# A helical minibinder against ribosomal protein uS7

We start with a 73-residue minibinder that lays two helices against a mostly helical surface of its target, small ribosomal subunit protein uS7.

The target: MGRITSSRSQLIGDPRHHSLLASKFINCLMLDGKKTTAQRVFYDALEEIGKRHEGEETPIEVFEAALENIKPYIEVRSKRVGGASYQVPMQVNKARQQSLAIRWILAAVRDKKGRPMALKLADELLAGFKKEGAAYTKRENTHRMADANKAFAHFAW

The starting design: ESPETRRLKAELRRLLTIAFNTLLRRFMAGELTTRQIDRVVEYFLAMEHEYLNGNIRRAVELAKELMEEFGVN

This is the structural model for those sequences.
């Protein structure tokens, strides 16, 4: 029997355990100004993580680790010079790393139908924690495209 | 470096500029599967390998194969 405590109550009743990252994620999850709904989805997802996660990490630690795993460090950006389009590998600053990771998680969750949002979010976060899932795959593919561009430009020209 | 080698390097650069711009646009639009991205990376690594070993004509052939496989013009 796993520990199925009032983790939702503990998370809400101890605001010091909420990260700034969690607050930003909830704001991005929010649609049409419905912050209370977004909060419910997020904390329900953490509760689901708590039921399923077998490691020693708390649900919020799983969330934060998943986000960190999904953050990209390099991407290819399109630039226009003299009417031509050029593709340039660029390192990703910390703010954009966070924004992209959140965006990719939400896209993966919103793209699927037929399940409660909280369950889909828990699935994606648990997968990201294990360096798997749609958002992590997007991160890996972003790196692979950037590495191909950077490596070839360095050696072919 | 021979004039032939110089021309082949110029052709390779032209082909890869076209191919990469097109394939990146498709990637950003979500139009490439992970398997297709694997294939693209395999092509670029193979072309780099051939280029660094002096096999420029082979690298050009690989660029053309990549463009044909993905329908890039």
């Amino acid at each position: 029997m796993g520990r199925i405590t009032s983790s939702r109550s503990q998370l809400i009743g101890d605001p010091r355990h909420h990260s700034l990252l969690a607050s930003k994620f909830i704001n991005c999850l929010m649609l049409d100004g419905k912050k209370t709904t977004a909060q419910r989805v997020f904390y329900d997802a953490l509760e689901e993580i708590g039921k399923r996660h077998e490691g020693e990490e708390t649900p919020i630690e799983v969330f934060e680790a998943a986000l960190e795993n999904i953050k990209p460090y390099i991407e290819v950006r399109s630039k226009r010079v003299g009417g031509a389009s050029y593709q340039v590998p660029m390192q990703v600053n910390k703010a954009r790393q966070q924004s992209l990771a959140i965006r990719w998680i939400l896209a993966a969750v919103r793209d699927k139908k037929g399940r409660p949002m909280a369950l889909k979010l828990a699935d994606e976060l648990l997968a990201g924690f294990k360096k798997e899932g749609a958002a992590y795959t997007k991160r890996e593919n972003t790196h692979r495209m950037a590495d191909a561009n950077k490596a070839f430009a360095h050696f072919a020209w | 470096e021979s004039p032939e080698t110089r021309r082949l390097k110029a052709e390779l650069r032209r082909l890869l500029t076209i191919a990469f711009n097109t394939l990146l646009r498709r990637f950003m639009a979500g139009e490439l599967t992970t398997r297709q991205i694997d294939r693209v990376v395999e092509y670029f690594l193979a072309m780099e390998h051939e280029y660094l070993n002096g096999n420029i004509r082979r690298a050009v052939e690989l660029a053309k194969e990549l463009m044909e496989e993905f329908g890039v013009n």

From binder helix 1, F20, L24 and F27 gather around target M145. From helix 2, T34 hydrogen-bonds to target N141, D38 forms a salt bridge with target R144, and F44 rests against target A148 and F152.

Every structure and every change in binding here comes from prediction, with nothing measured. We compare each variant with the reference, the best design so far.

## L23→E

We begin with L23→E in helix 1, which is predicted to be neutral. Leucine only grazes target M145, and glutamate does the same, so this position is probably peripheral enough to accept a charge. The starting design remains our reference.

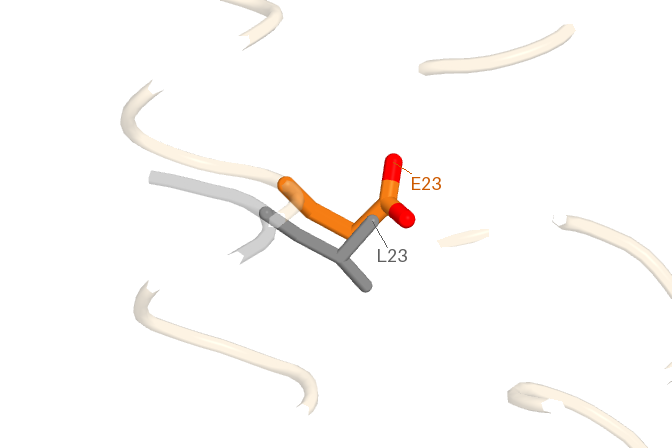
Binder L23→E, with the old side chain gray and the new one orange; target residues, blue in close-ups, are too distant to appear here. In every panel, a dashed line is a polar contact in that particular model; the discussion ignores those that don't recur across predictions.

## T34→W and V41→G

Together, T34→W and V41→G in helix 2 are predicted to be deleterious. In the reference, threonine hydrogen-bonds to target N141 and valine leans on target R144. The variant cannot be placed reliably, so its contacts are unknown. Either the added bulk or the helix-loosening glycine could be responsible, and we keep neither.

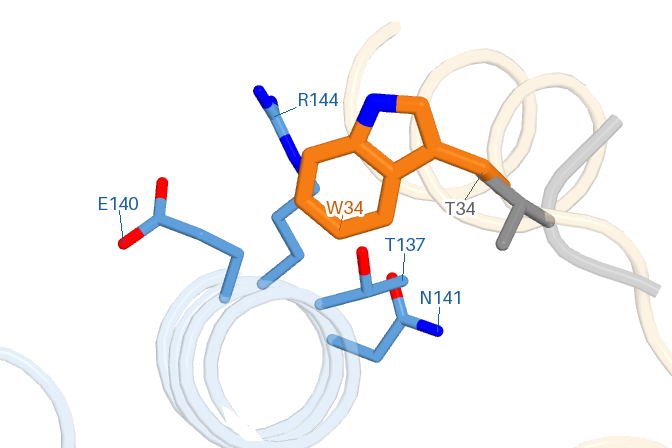
Binder T34→W beside target T137, E140, N141 and R144.

## L24→F and I37→F

Pairing L24→F with I37→F, one on each helix, is also predicted to be deleterious. Leucine originally nestles among target V76, Q87 and M145, while isoleucine meets target N141. The rings may be too large for these spaces, but we have no dependable model of this complex to check. The reference stands.

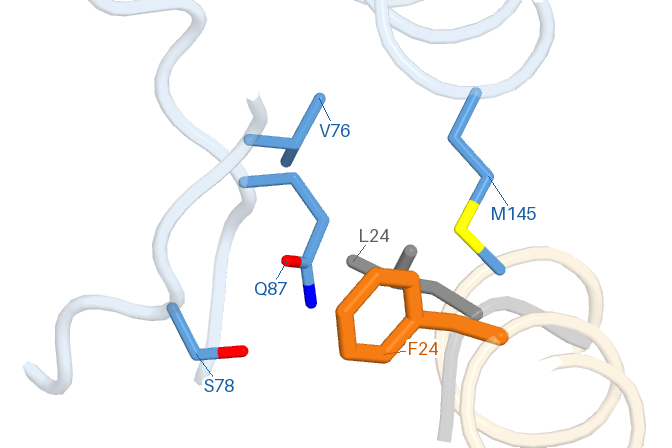
Binder L24→F with target V76, S78, Q87 and M145.

## D38→V and E48→G

For D38→V with E48→G, the predicted effect is deleterious, and both are dropped. Valine cannot make the aspartate's salt bridge to target R144, and glycine has no side chain to replace the glutamate against target F155. Either loss from helix 2 might matter, though how the variant sits is uncertain.

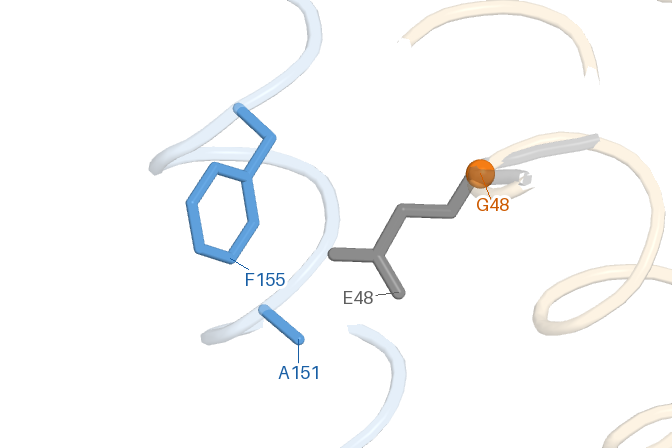
Binder E48→G near target A151 and F155, with the variant laid onto the reference's pose.

## L12→Y and F20→I

In helix 1, L12→Y with F20→I is predicted to be deleterious. Binder L12 has no consistent partner, whereas F20 lies against target Q87, M145 and N149. That makes the lost ring the likelier cause, but the mutations come together and the variant's placement is unresolved. Neither goes forward.

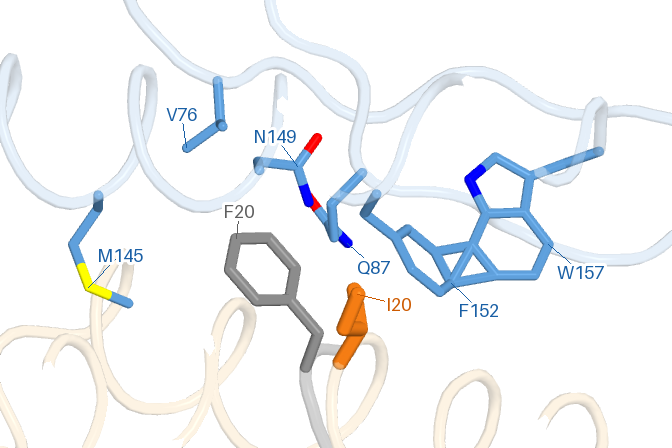
Binder F20→I amid target V76, Q87, M145, N149, F152 and W157.

## L23→V

The mutation L23→V is predicted to be neutral, so leucine stays. Valine skims target M145 just as leucine and glutamate do. With such different side chains faring alike, this position seems to contribute little.

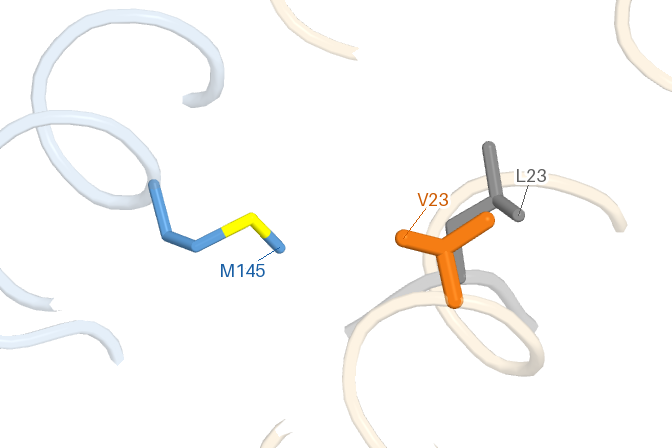
Binder L23→V next to target M145.

## D38→E

Now take D38→E in helix 2, which is predicted to be strongly beneficial. Both acids form a salt bridge with target R144, but glutamate is longer by one methylene group. Elsewhere, binder N21 gains a hydrogen bond to target Q87, and binder I37 reaches target M145. The extra length may let the helices settle more snugly while keeping the charges paired. This variant becomes the reference.

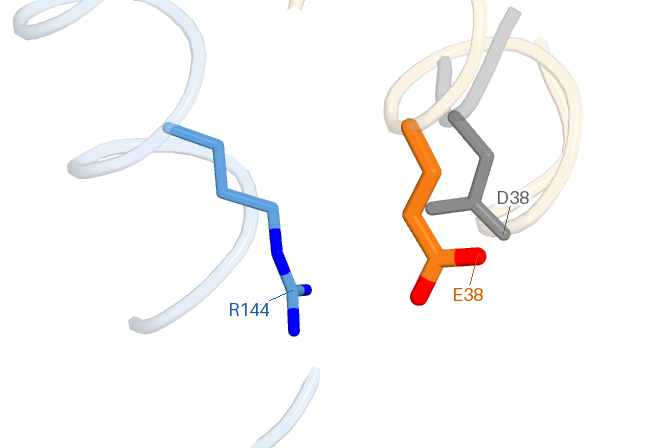
Binder D38→E with target R144.

## I37→V

Trimming helix 2 with I37→V is predicted to be neutral. Valine touches target N141, R144 and M145, as isoleucine does, which suggests that the extra methyl group is dispensable. We retain isoleucine.

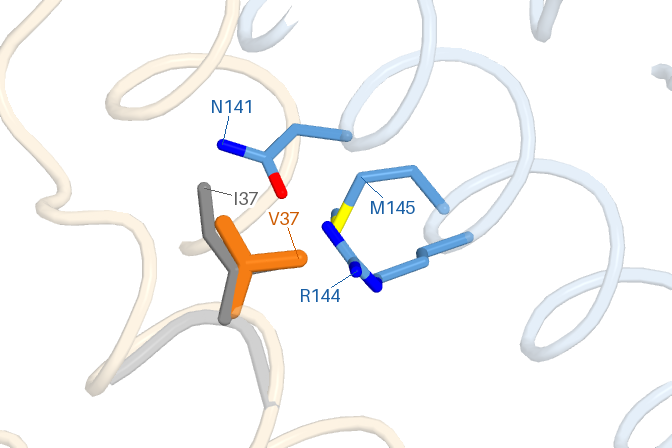
Binder I37→V beside target N141, R144 and M145.

## F20→V

On its own, F20→V is predicted to be strongly deleterious. Phenylalanine spans target V76 and Q87 on the strands and M145, A148 and N149 on the helix. Valine loses all of these and meets only target F152. A short, branched side chain apparently cannot bridge the two surfaces, so F20 stays.

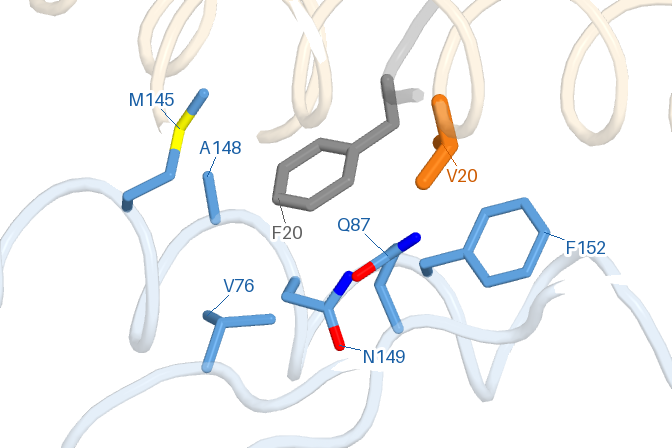
Binder F20→V among target V76, Q87, M145, A148, N149 and F152.

## F27→Y and F44→Y

Adding a hydroxyl on each helix, through F27→Y and F44→Y, is predicted to be strongly deleterious. Binder residue 27 loses target K138, N141 and T142, holding only M145, while residue 44 keeps target A148 and F152.

Binder F20 also slips off target V76, although T34 and E38 gain packing against target T137 and R144, respectively. The losses point toward position 27, but this pair cannot prove it. Both phenylalanines remain.

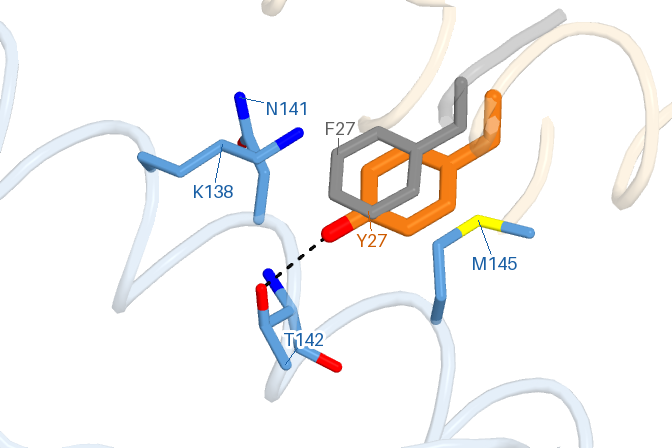
Binder F27→Y with target K138, N141, T142 and M145.

## K9→L and F27→W

The helix 1 pair K9→L and F27→W is likewise predicted to be strongly deleterious, and we set it aside. Position 9 makes no lasting contact in either form, and tryptophan meets the same target residues as phenylalanine: K138, N141, T142 and M145. The contacts do not explain this result.

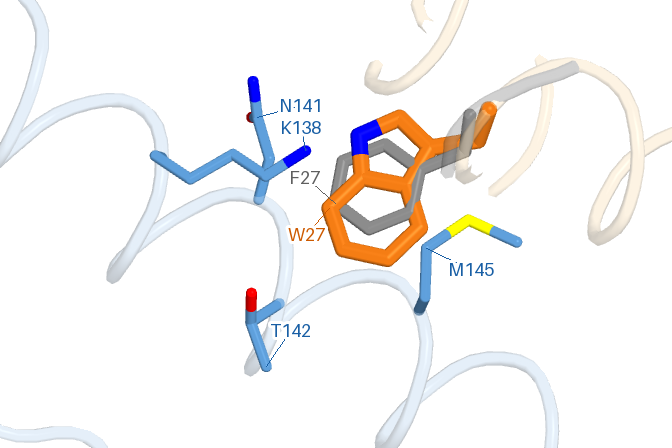
Binder F27→W with target K138, N141, T142 and M145.

## F20→I

Here F20→I comes alone, and it is predicted to be strongly deleterious. Isoleucine keeps target Q87 and finds W157, but gives up V76, M145, A148 and N149. As with valine, being hydrophobic seems insufficient without the ring's reach and broad face. The reference is unchanged.

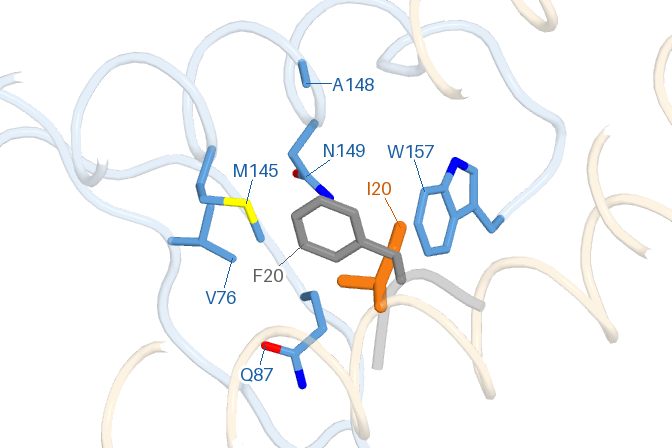
Binder F20→I among target V76, Q87, M145, A148, N149 and W157.

## L16→G and N21→S

Shrinking two helix 1 residues, with L16→G and N21→S, is predicted to be beneficial. Leucine's packing against target F152 and F155 fades to a light touch, and serine only brushes target Q87, where asparagine makes a hydrogen bond.

Meanwhile, binder F20 gains target F152, F44 gains target F155, and E38 nestles against target R144, though F27 loses target K138. Glycine usually costs helix stability, but smaller residues may give the large rings room to settle. We cannot credit either mutation separately, and both enter the new reference.

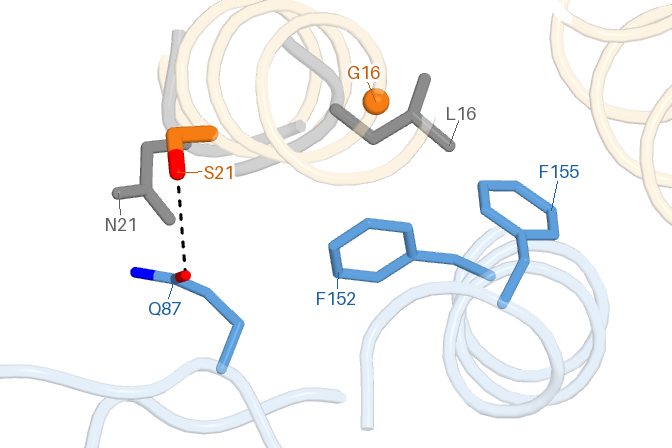
Binder L16→G and N21→S with target Q87, F152 and F155.

## F27→Y and I37→T

Combining F27→Y with I37→T is predicted to be deleterious. Tyrosine keeps the ring's contacts with target N141, T142 and M145, and adds hydrogen bonds to T142 and the backbone of K138 and T142. Threonine preserves isoleucine's contacts with target N141, R144 and M145. Perhaps stripping water from the new hydroxyls costs more than those bonds repay. We adopt neither.

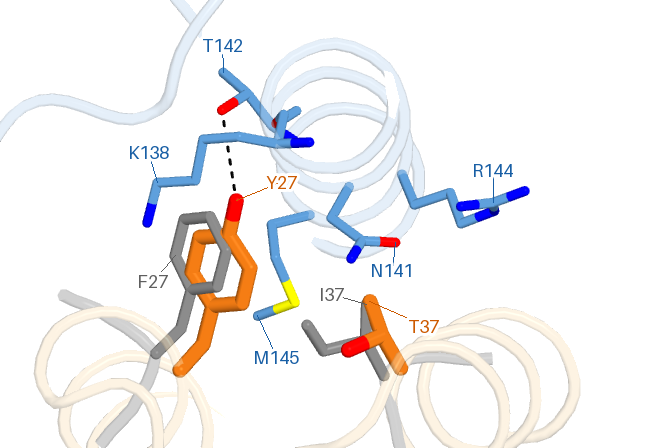
Binder F27→Y and I37→T with target K138, N141, T142, R144 and M145.

## I37→V on the updated reference

In this background, I37→V is again predicted to be neutral. Target N141, R144 and M145 stay in contact, and binder F27 regains target K138 without evident benefit. Isoleucine carries forward.

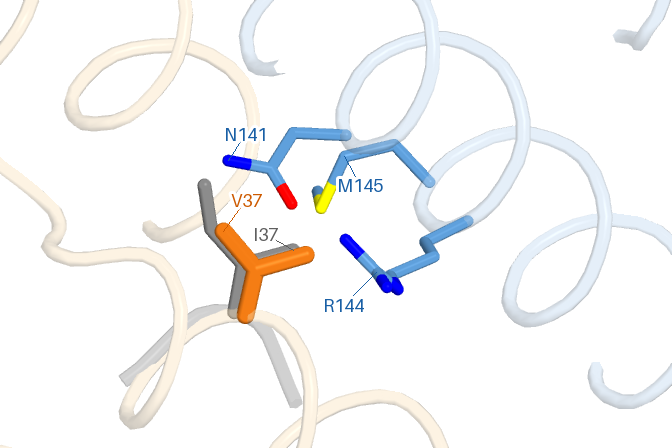
Binder I37→V near target N141, R144 and M145.

## T34→G

The single mutation T34→G is predicted to be deleterious, so threonine stays. Glycine loses the hydrogen bond to target N141 and most of the packing there, while binder I37 loses target M145. Threonine plausibly anchors this end of helix 2.

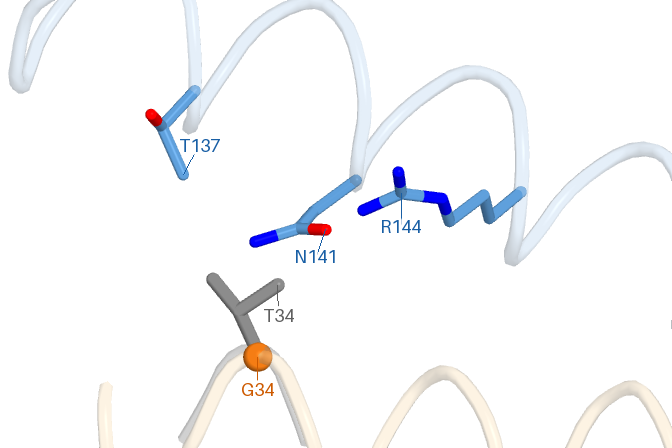
Binder T34→G beside target T137, N141 and R144.

## The design with L16→G, N21→S and D38→E

The best design overall carries L16→G, N21→S and D38→E. Relative to the start, the combination is predicted to be strongly beneficial, and its interface is modelled with confidence.

Its sequence: ESPETRRLKAELRRLGTIAFSTLLRRFMAGELTTRQIERVVEYFLAMEHEYLNGNIRRAVELAKELMEEFGVN

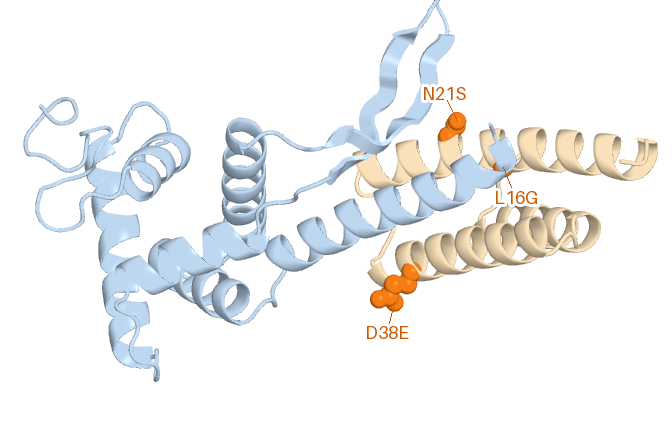
The whole final complex, with the target pale blue, the binder pale orange and the side chains that differ from the start as orange spheres.

So what does uS7 want from a binder? The predictions favor a hydrophobic core around target M145, built from binder F20, L24, F27 and I37. The case for phenylalanine is clearest at position 20, while 37 accepts isoleucine or valine. Phenylalanine also looks safest at 27, though its replacements all come with another mutation.

Beside that core, they favor glutamate at binder position 38 for target R144, and threonine at 34 for target N141. Farther along, binder F44, M47, E48 and Y51 cover the target's stretch from A148 to F155, although none is tested alone. Small residues at binder positions 16 and 21 are favored as a pair, and 23 is tolerant.

The predictions argue against branched aliphatic residues at 20 and glycine at 34. More tentatively, they discourage extra bulk or hydroxyl groups in the core, even where new hydrogen bonds form.